Designing a minibinder for the signal recognition particle receptor beta subunit

The target is this GTPase, or one domain of it, from Desulfurobacteriaceae: MKKVIVCGPYNAGKTSFIKNVNPEEFVGTEENEIDIESLEALPTTTTVGVEINSVKIKGKEIVFIGLPGQEKFDFIWETVGSKFDGILFLVPSTATLRDASLYIDFFSQFESFKIAFKRLLVTYPEKLTSSKKETFSLLGVPIKVIDPTQQEEVKKFLEELSGEI

The starting binder is a 78-residue helical protein: EEEDEEARELLRRFLVAIAQLLAAYRKLGKKDFLEIIEERIDNFEEVLRRRGFTPRRYKEVIREIREEVRELRRRARR

Predicted structure:
């Protein structure tokens, strides 16, 4: 089974992307408290956890693990997101270069990053300018422009991913 | 102390992620999720060690989660 990390800022479309991988099997952030007596009640906010989905393509099973986007969750990025066969950086087309590079710089420190499949997925394609696209290409991760709310676009990307991973 | 409070918050956030991975296992039944969970727990302990931080309270919590995962793996091999 191949593990693919999905990361990026809160508003990048991660939830839409992961849902559209396999809508019937999506596991969101509304899930359970840990049944462990020594801890206080866990946070109930919908954005503090991970999102999970899986799909089987051409005999390969691929698990997608979406990380929370806020920088205060960098501990989760490291503990849950540092070992992977692939990583997808979702950024909105309106993001600054600094905001986009934050995630690439953070994950580039891990051994998995050296050999993993990597893509910068630029979302909100209707707002993307040629100048901005060129700016994002300086980040050193291959770019794909995608609308993650369109299941057809996500499925087409999954075919590409399955051939590369 | 202040350092203990930071460690509890970090542990709490990690445990939410583990609970969601366990929920994915229970919903989807894919045995590989249990291996993923064990790898993430090992990585968590290593990260804490590198940061020089090992609060007494949470090590029992981690042990309980490992035992739950081990039991699930034993049942999955039936």

The site spans a strand face (target Ile52, Val63, Ile65), a helical patch (Phe75, Ile76, Thr79, Val80) and a long, acid-rich stretch from Glu24 to Val50. All structures and binding verdicts here come from computation, not measurement. Substitutions always refer to the binder. The starting design, which has no dependable modelled position on the target, is the first running best.

Would one expect L11N+R51E to bind less well than the running best? Yes, weaker binding is predicted, and the pair is dropped. Helix 1 loses a hydrophobic side chain and helix 2 has a charge reversed, but neither design docks reliably, so contacts cannot explain the result.

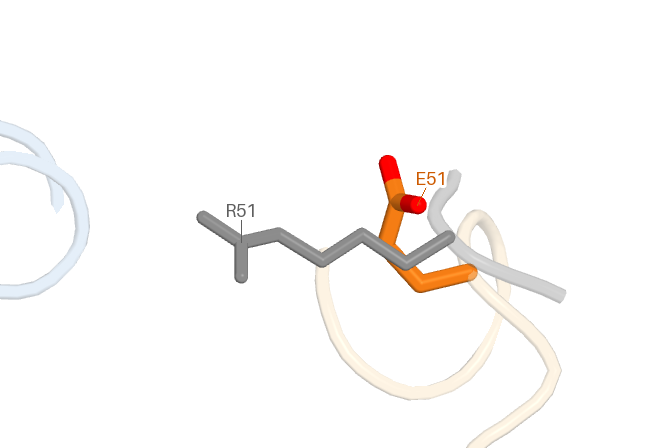
R51E, with the old binder overlaid on the new pose and no target residue near enough to draw; close-ups show old side chains gray, new ones orange and target residues blue. Throughout, dashed lines are the polar contacts of just the one model drawn; the description keeps to bonds found in a majority of the models.

Should L10N+R13M go forward for affinity maturation? Yes; predicted binding improves greatly, making this the running best. A definite pose emerges, with binder Asn10 against target Phe75 and binder Met13 among target Val48, Phe73 and Ile76, both from helix 1. Methionine plausibly suits this oily patch better than charged arginine, though the substitutions are not tested separately.

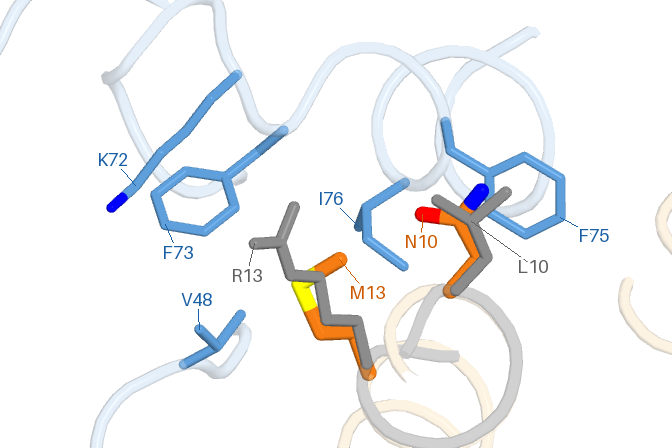
L10N+R13M with target Val48, Phe73, Phe75 and Ile76.

Will the target be held less tightly after F44T+L48M? No, about equally tightly by prediction, so the running best stays. In helix 2, Thr44 keeps the phenylalanine's contact with target Thr79 but not with Phe75, which Met48 meets as leucine did. A new salt bridge from binder Arg51 to target Asp74 may offset the loss.

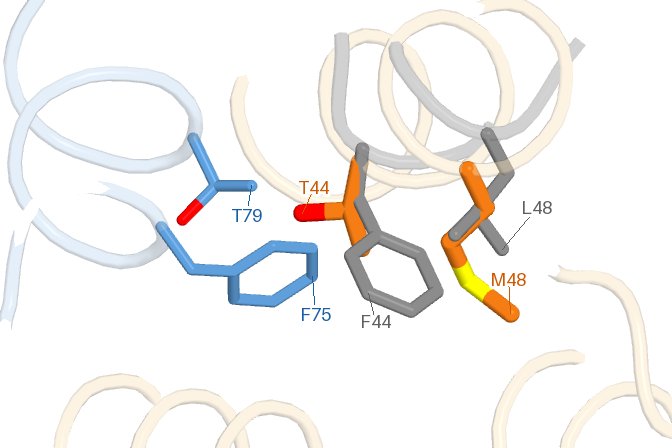
F44T+L48M with target Phe75 and Thr79.

Is Q20M+V47N expected to bind less well? Yes, far less well, and it is discarded. Binder Gln20 lies against target Asn32, Gly49 and Val50, hydrogen-bonding to the Val50 backbone, while binder Val47 rests on target Phe75, Glu78 and Thr79. The variant has no reliable pose. Methionine cannot replace that bond well and asparagine is polar for that patch, so either could be responsible.

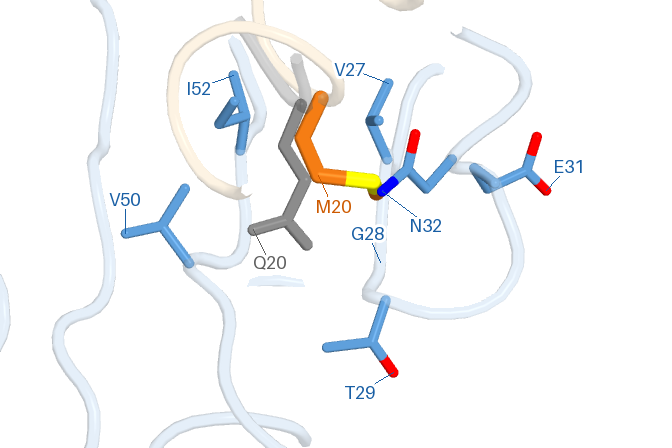
Q20M overlaid on the earlier design's pose, near target Asn32, Val50 and Ile52.

Does R26V+F33Y belong in the next design? It is optional; predicted binding is about unchanged, and it is left out. Binder position 26 only grazes the target with either side chain. In helix 2, Tyr33 keeps the ring against target Ile52 and Val63 and adds a hydrogen bond to Ser54, but several contacts elsewhere lapse.

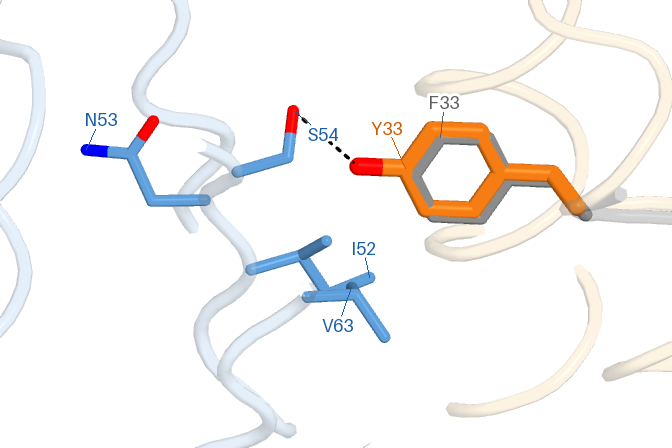
F33Y with target Ile52, Ser54 and Val63.

Will binding be looser after A19L+I65D? Yes, the model has it looser, and both are dropped. In helix 1, Ala19 touches target Ile34 and Ile36, whereas the larger leucine keeps only Ile34, suggesting a poor fit. Binder position 65 makes no lasting target contact either way, though aspartate could unsettle helix 3.

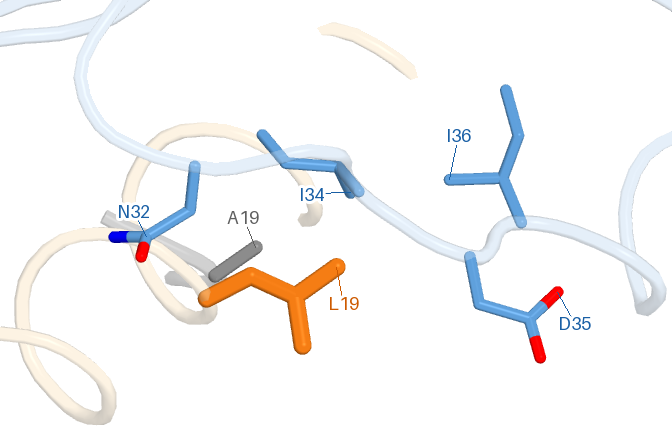
A19L with target Ile34 and Ile36.

Would one anticipate weaker binding from L28Y+E46R? Yes, it is predicted to weaken, so the running best stays. Binder Leu28, late in helix 1, touches only target Glu25; tyrosine adds Val27, Asn53, Ser54 and a hydrogen bond to the Glu25 backbone. However, binder Lys30 loses its salt bridge to that glutamate, and position 46 stays off the target. The contacts leave the decline unclear.

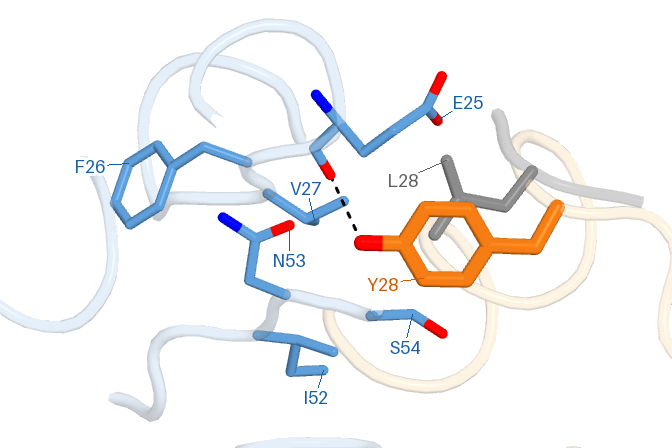
L28Y with target Glu25, Val27, Asn53 and Ser54.

Should A17L+E46M be carried forward? No; it seems to undermine predicted binding. Binder Ala17 sits on target Val50, but leucine reaches to Ile76 and Val80 instead, while binder Met46 just brushes target Ser82. Binder Phe14 and Val47 both lose target Thr79, so the extra bulk may be pushing its neighbours away.

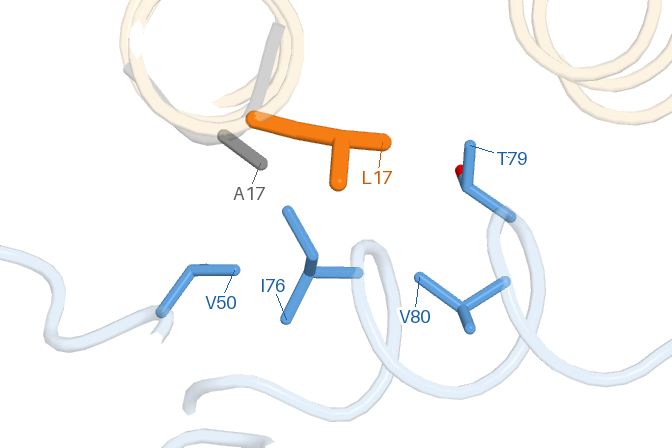
A17L with target Val50, Ile76, Thr79 and Val80.

Will the target be bound less tightly after A19F+A24W? Yes, according to the prediction, and neither is kept. Binder Phe19 retains target Ile34 but trades Ile36 for Leu39. Binder Trp24 adds target Val63 to alanine's Val27 and Ile52. Binder Lys27 and Lys30 lose contacts, perhaps because two large rings change how helix 1 sits.

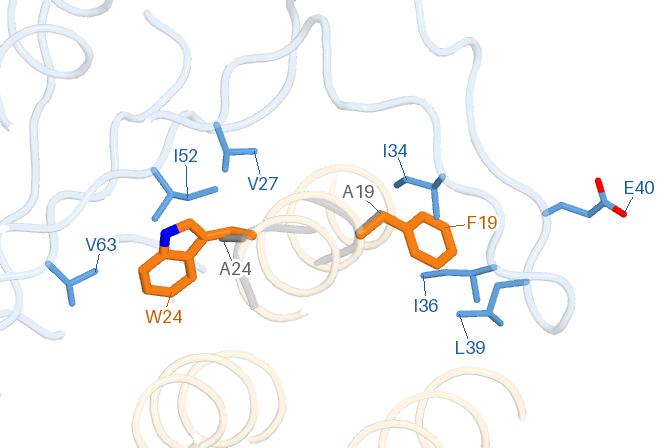
A19F+A24W with target Val27, Ile34, Leu39, Ile52 and Val63.

Is K30L+F33Y likely to bind less well than the running best? Yes, much weaker binding is predicted, and it is discarded. Binder Lys30, in the loop after helix 1, forms salt bridges with target Glu25 and Glu61 and a hydrogen bond with Ser54; binder Phe33 covers target Ile52 and Val63. The variant no longer docks reliably. Since F33Y was tolerated earlier, suspicion falls on leucine, which cannot make those polar links.

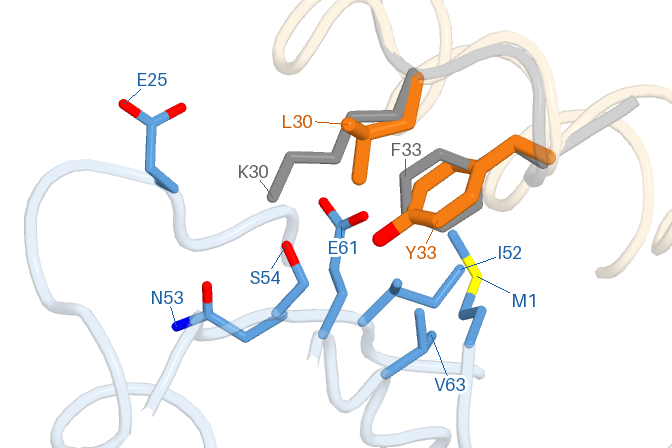
K30L+F33Y with target Glu25, Ile52, Ser54, Glu61 and Val63.

Does A19G+Q20T merit a place in the design? Yes; it seems to boost predicted binding and becomes the running best. Binder Gly19 gives up alanine's contacts with target Ile34 and Ile36 for a backbone-to-backbone hydrogen bond with Glu33. Thr20 still touches target Val50, without glutamine's hydrogen bond, so that bond is dispensable here. Smaller side chains may let the target loop approach, as binder Arg12, Val16 and Ile18 gain contacts with target Ile34 or Ile36.

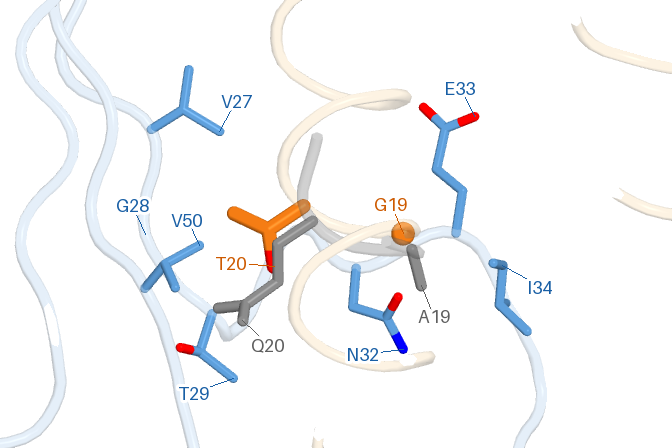
A19G+Q20T with target Asn32, Glu33, Ile34 and Val50.

Will the grip loosen after R51K+Y58V? Yes, the predicted loss is large, and the pair is rejected. Binder Lys51 stays against target Phe75 but forms its salt bridge with Asp74 in place of arginine's Glu78. Position 58 has no stable target contact either way. Shrinking that tyrosine might disturb helix 3, but the contacts do not account for so large a fall.

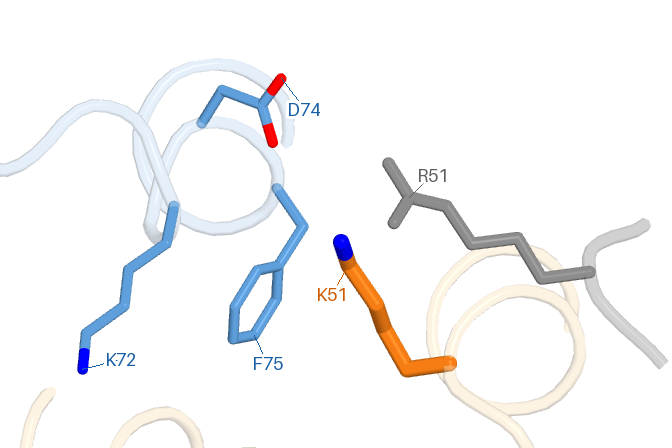
R51K, with the old binder overlaid on the new pose, near target Lys72, Asp74 and Phe75.

Would one expect R40V+V47I to bind less well? No; better binding is predicted, and it becomes the running best. In helix 2, Val40 keeps the contact with target Val80 while giving up arginine's hydrogen bonds to the Val80 and Lys83 backbones. Ile47 meets target Phe75, Glu78 and Thr79 as valine did, and binder Met13 now reaches Phe75 too. A snugger hydrophobic fit may outweigh the lost bonds.

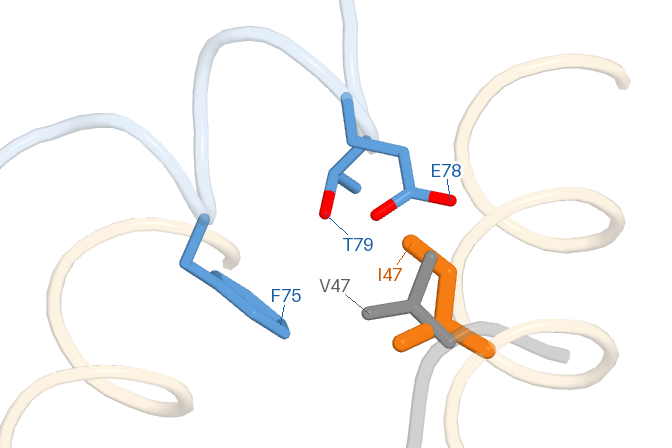
V47I with target Phe75, Glu78 and Thr79.

Should L28Q+I65L go into affinity maturation? It is optional; computed binding seems unaffected, so the running best stays. Binder Gln28 keeps leucine's contact with target Glu25 and adds hydrogen bonds to its backbone and to Ser54, perhaps offset by binder Lys30 losing its Glu25 salt bridge. Position 65 only skims the target before and after.

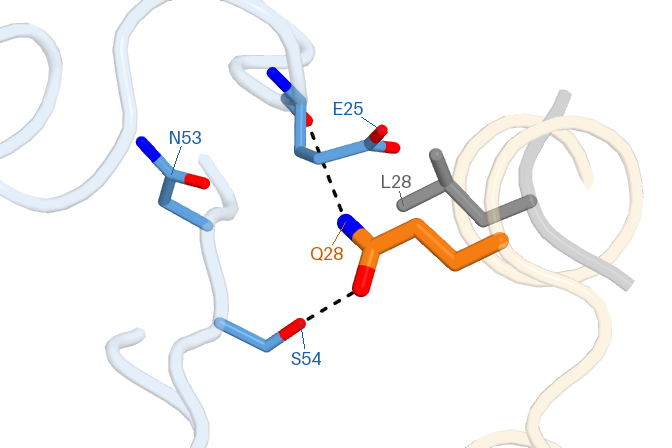
L28Q with target Glu25, Asn53 and Ser54.

Will the target be held less tightly after R12H+I65Y? No, about equally in the model, and neither is adopted. Binder Arg12 only grazes target Leu42 and Thr47, whereas histidine nestles against Ile36, Leu42 and Thr44 and hydrogen-bonds to the Leu42 backbone. Binder Tyr65 reaches target Ile34. Why these additions bring no gain is unclear.

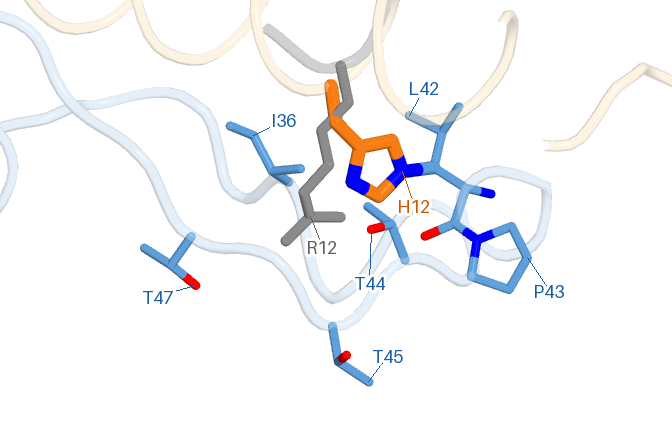
R12H with target Ile36, Leu42 and Thr44.

Is weaker binding anticipated for I18V+V61I+I65L? No, stronger binding is predicted, and all three enter the running best. Binder position 18 goes from brushing target Ile36 to resting on Ile34. In helix 3, position 61 goes from brushing target Leu39 to resting on Glu40, with which binder Arg57 now forms a salt bridge. Leu65 remains marginal. These small changes of shape may seat this stretch of target better, though none can be credited alone.

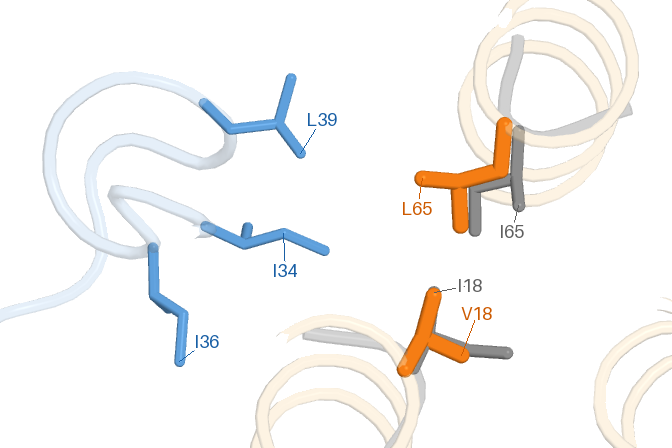
I18V+I65L with target Ile34, Ile36 and Leu39.

Should A7R+R8L be taken forward? It is optional; predicted binding holds level, and it is left out. Near the start of helix 1, position 7 stays clear of the target. Binder Arg8 leans on target Leu42, while leucine merely grazes Glu40, suggesting that the Leu42 contact contributes little.

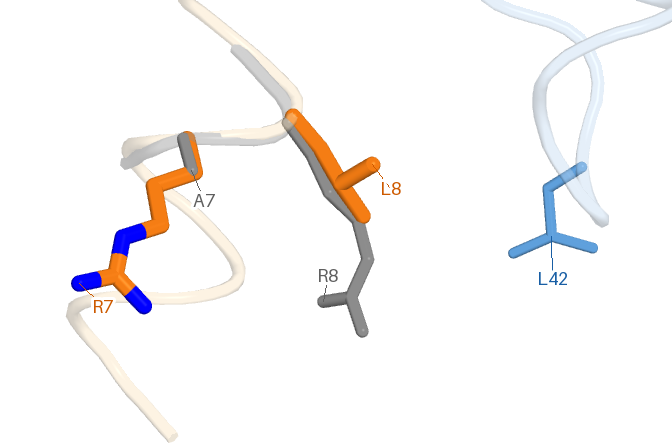
A7R+R8L with target Leu42.

Will binding be less tight after L28M+E64M? No, it is predicted to be about as tight, so the running best stays. Binder Met28 adds target Asn53 to leucine's Glu25 contact, while binder Lys30 again loses its Glu25 salt bridge. Position 64 loses only a glancing touch on target Leu39. Both positions seem peripheral.

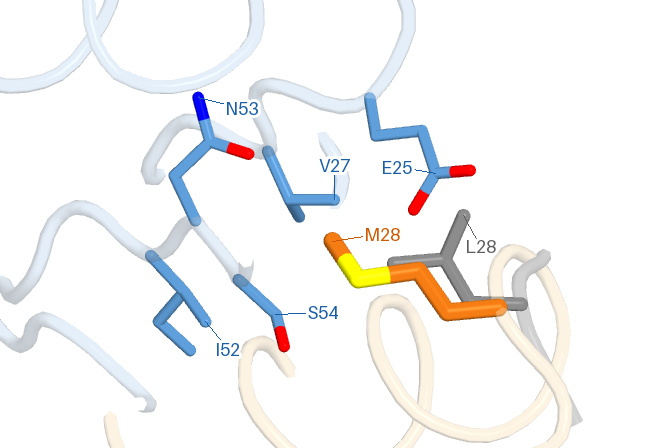
L28M with target Glu25 and Asn53.

The overall best design carries L10N+R13M+I18V+A19G+Q20T+R40V+V47I+V61I+I65L. It docks with confidence and is predicted to bind far better than the start: EEEDEEARENLRMFLVAVGTLLAAYRKLGKKDFLEIIEEVIDNFEEILRRRGFTPRRYKEIIRELREEVRELRRRARR

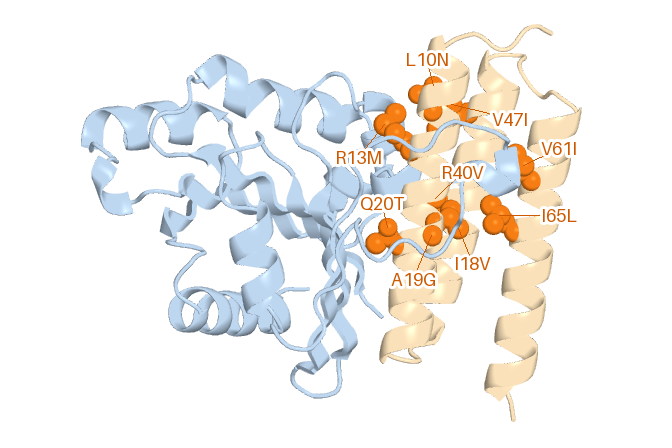
The final complex, with the target pale blue, the binder pale orange and side chains that differ from the start as orange spheres.

What does this target want from a binder? The predictions favor hydrophobic cover for the patch around target Phe75, Ile76, Thr79 and Val80, supplied by binder Met13, Val40 and Ile47, with Asn10 alongside. On the strand face they favor an aromatic ring at binder position 33, over target Ile52 and Val63. Along helix 1 they favor small residues, Ala17, Gly19, Thr20 and Ala24, with Leu15 and Val18 against target Ile34. Positive side chains suit the acidic rim: binder Lys30 near target Glu25 and Glu61, and Arg57 near Glu40.

The predictions argue against bulk at binder positions 17, 19 and 24, a polar residue at 47, removing Lys30, and altering Arg51 and Tyr58 together. Extra contacts from positions 12 and 28 bring no predicted gain. Because substitutions always come in groups, each preference for a single position remains an inference.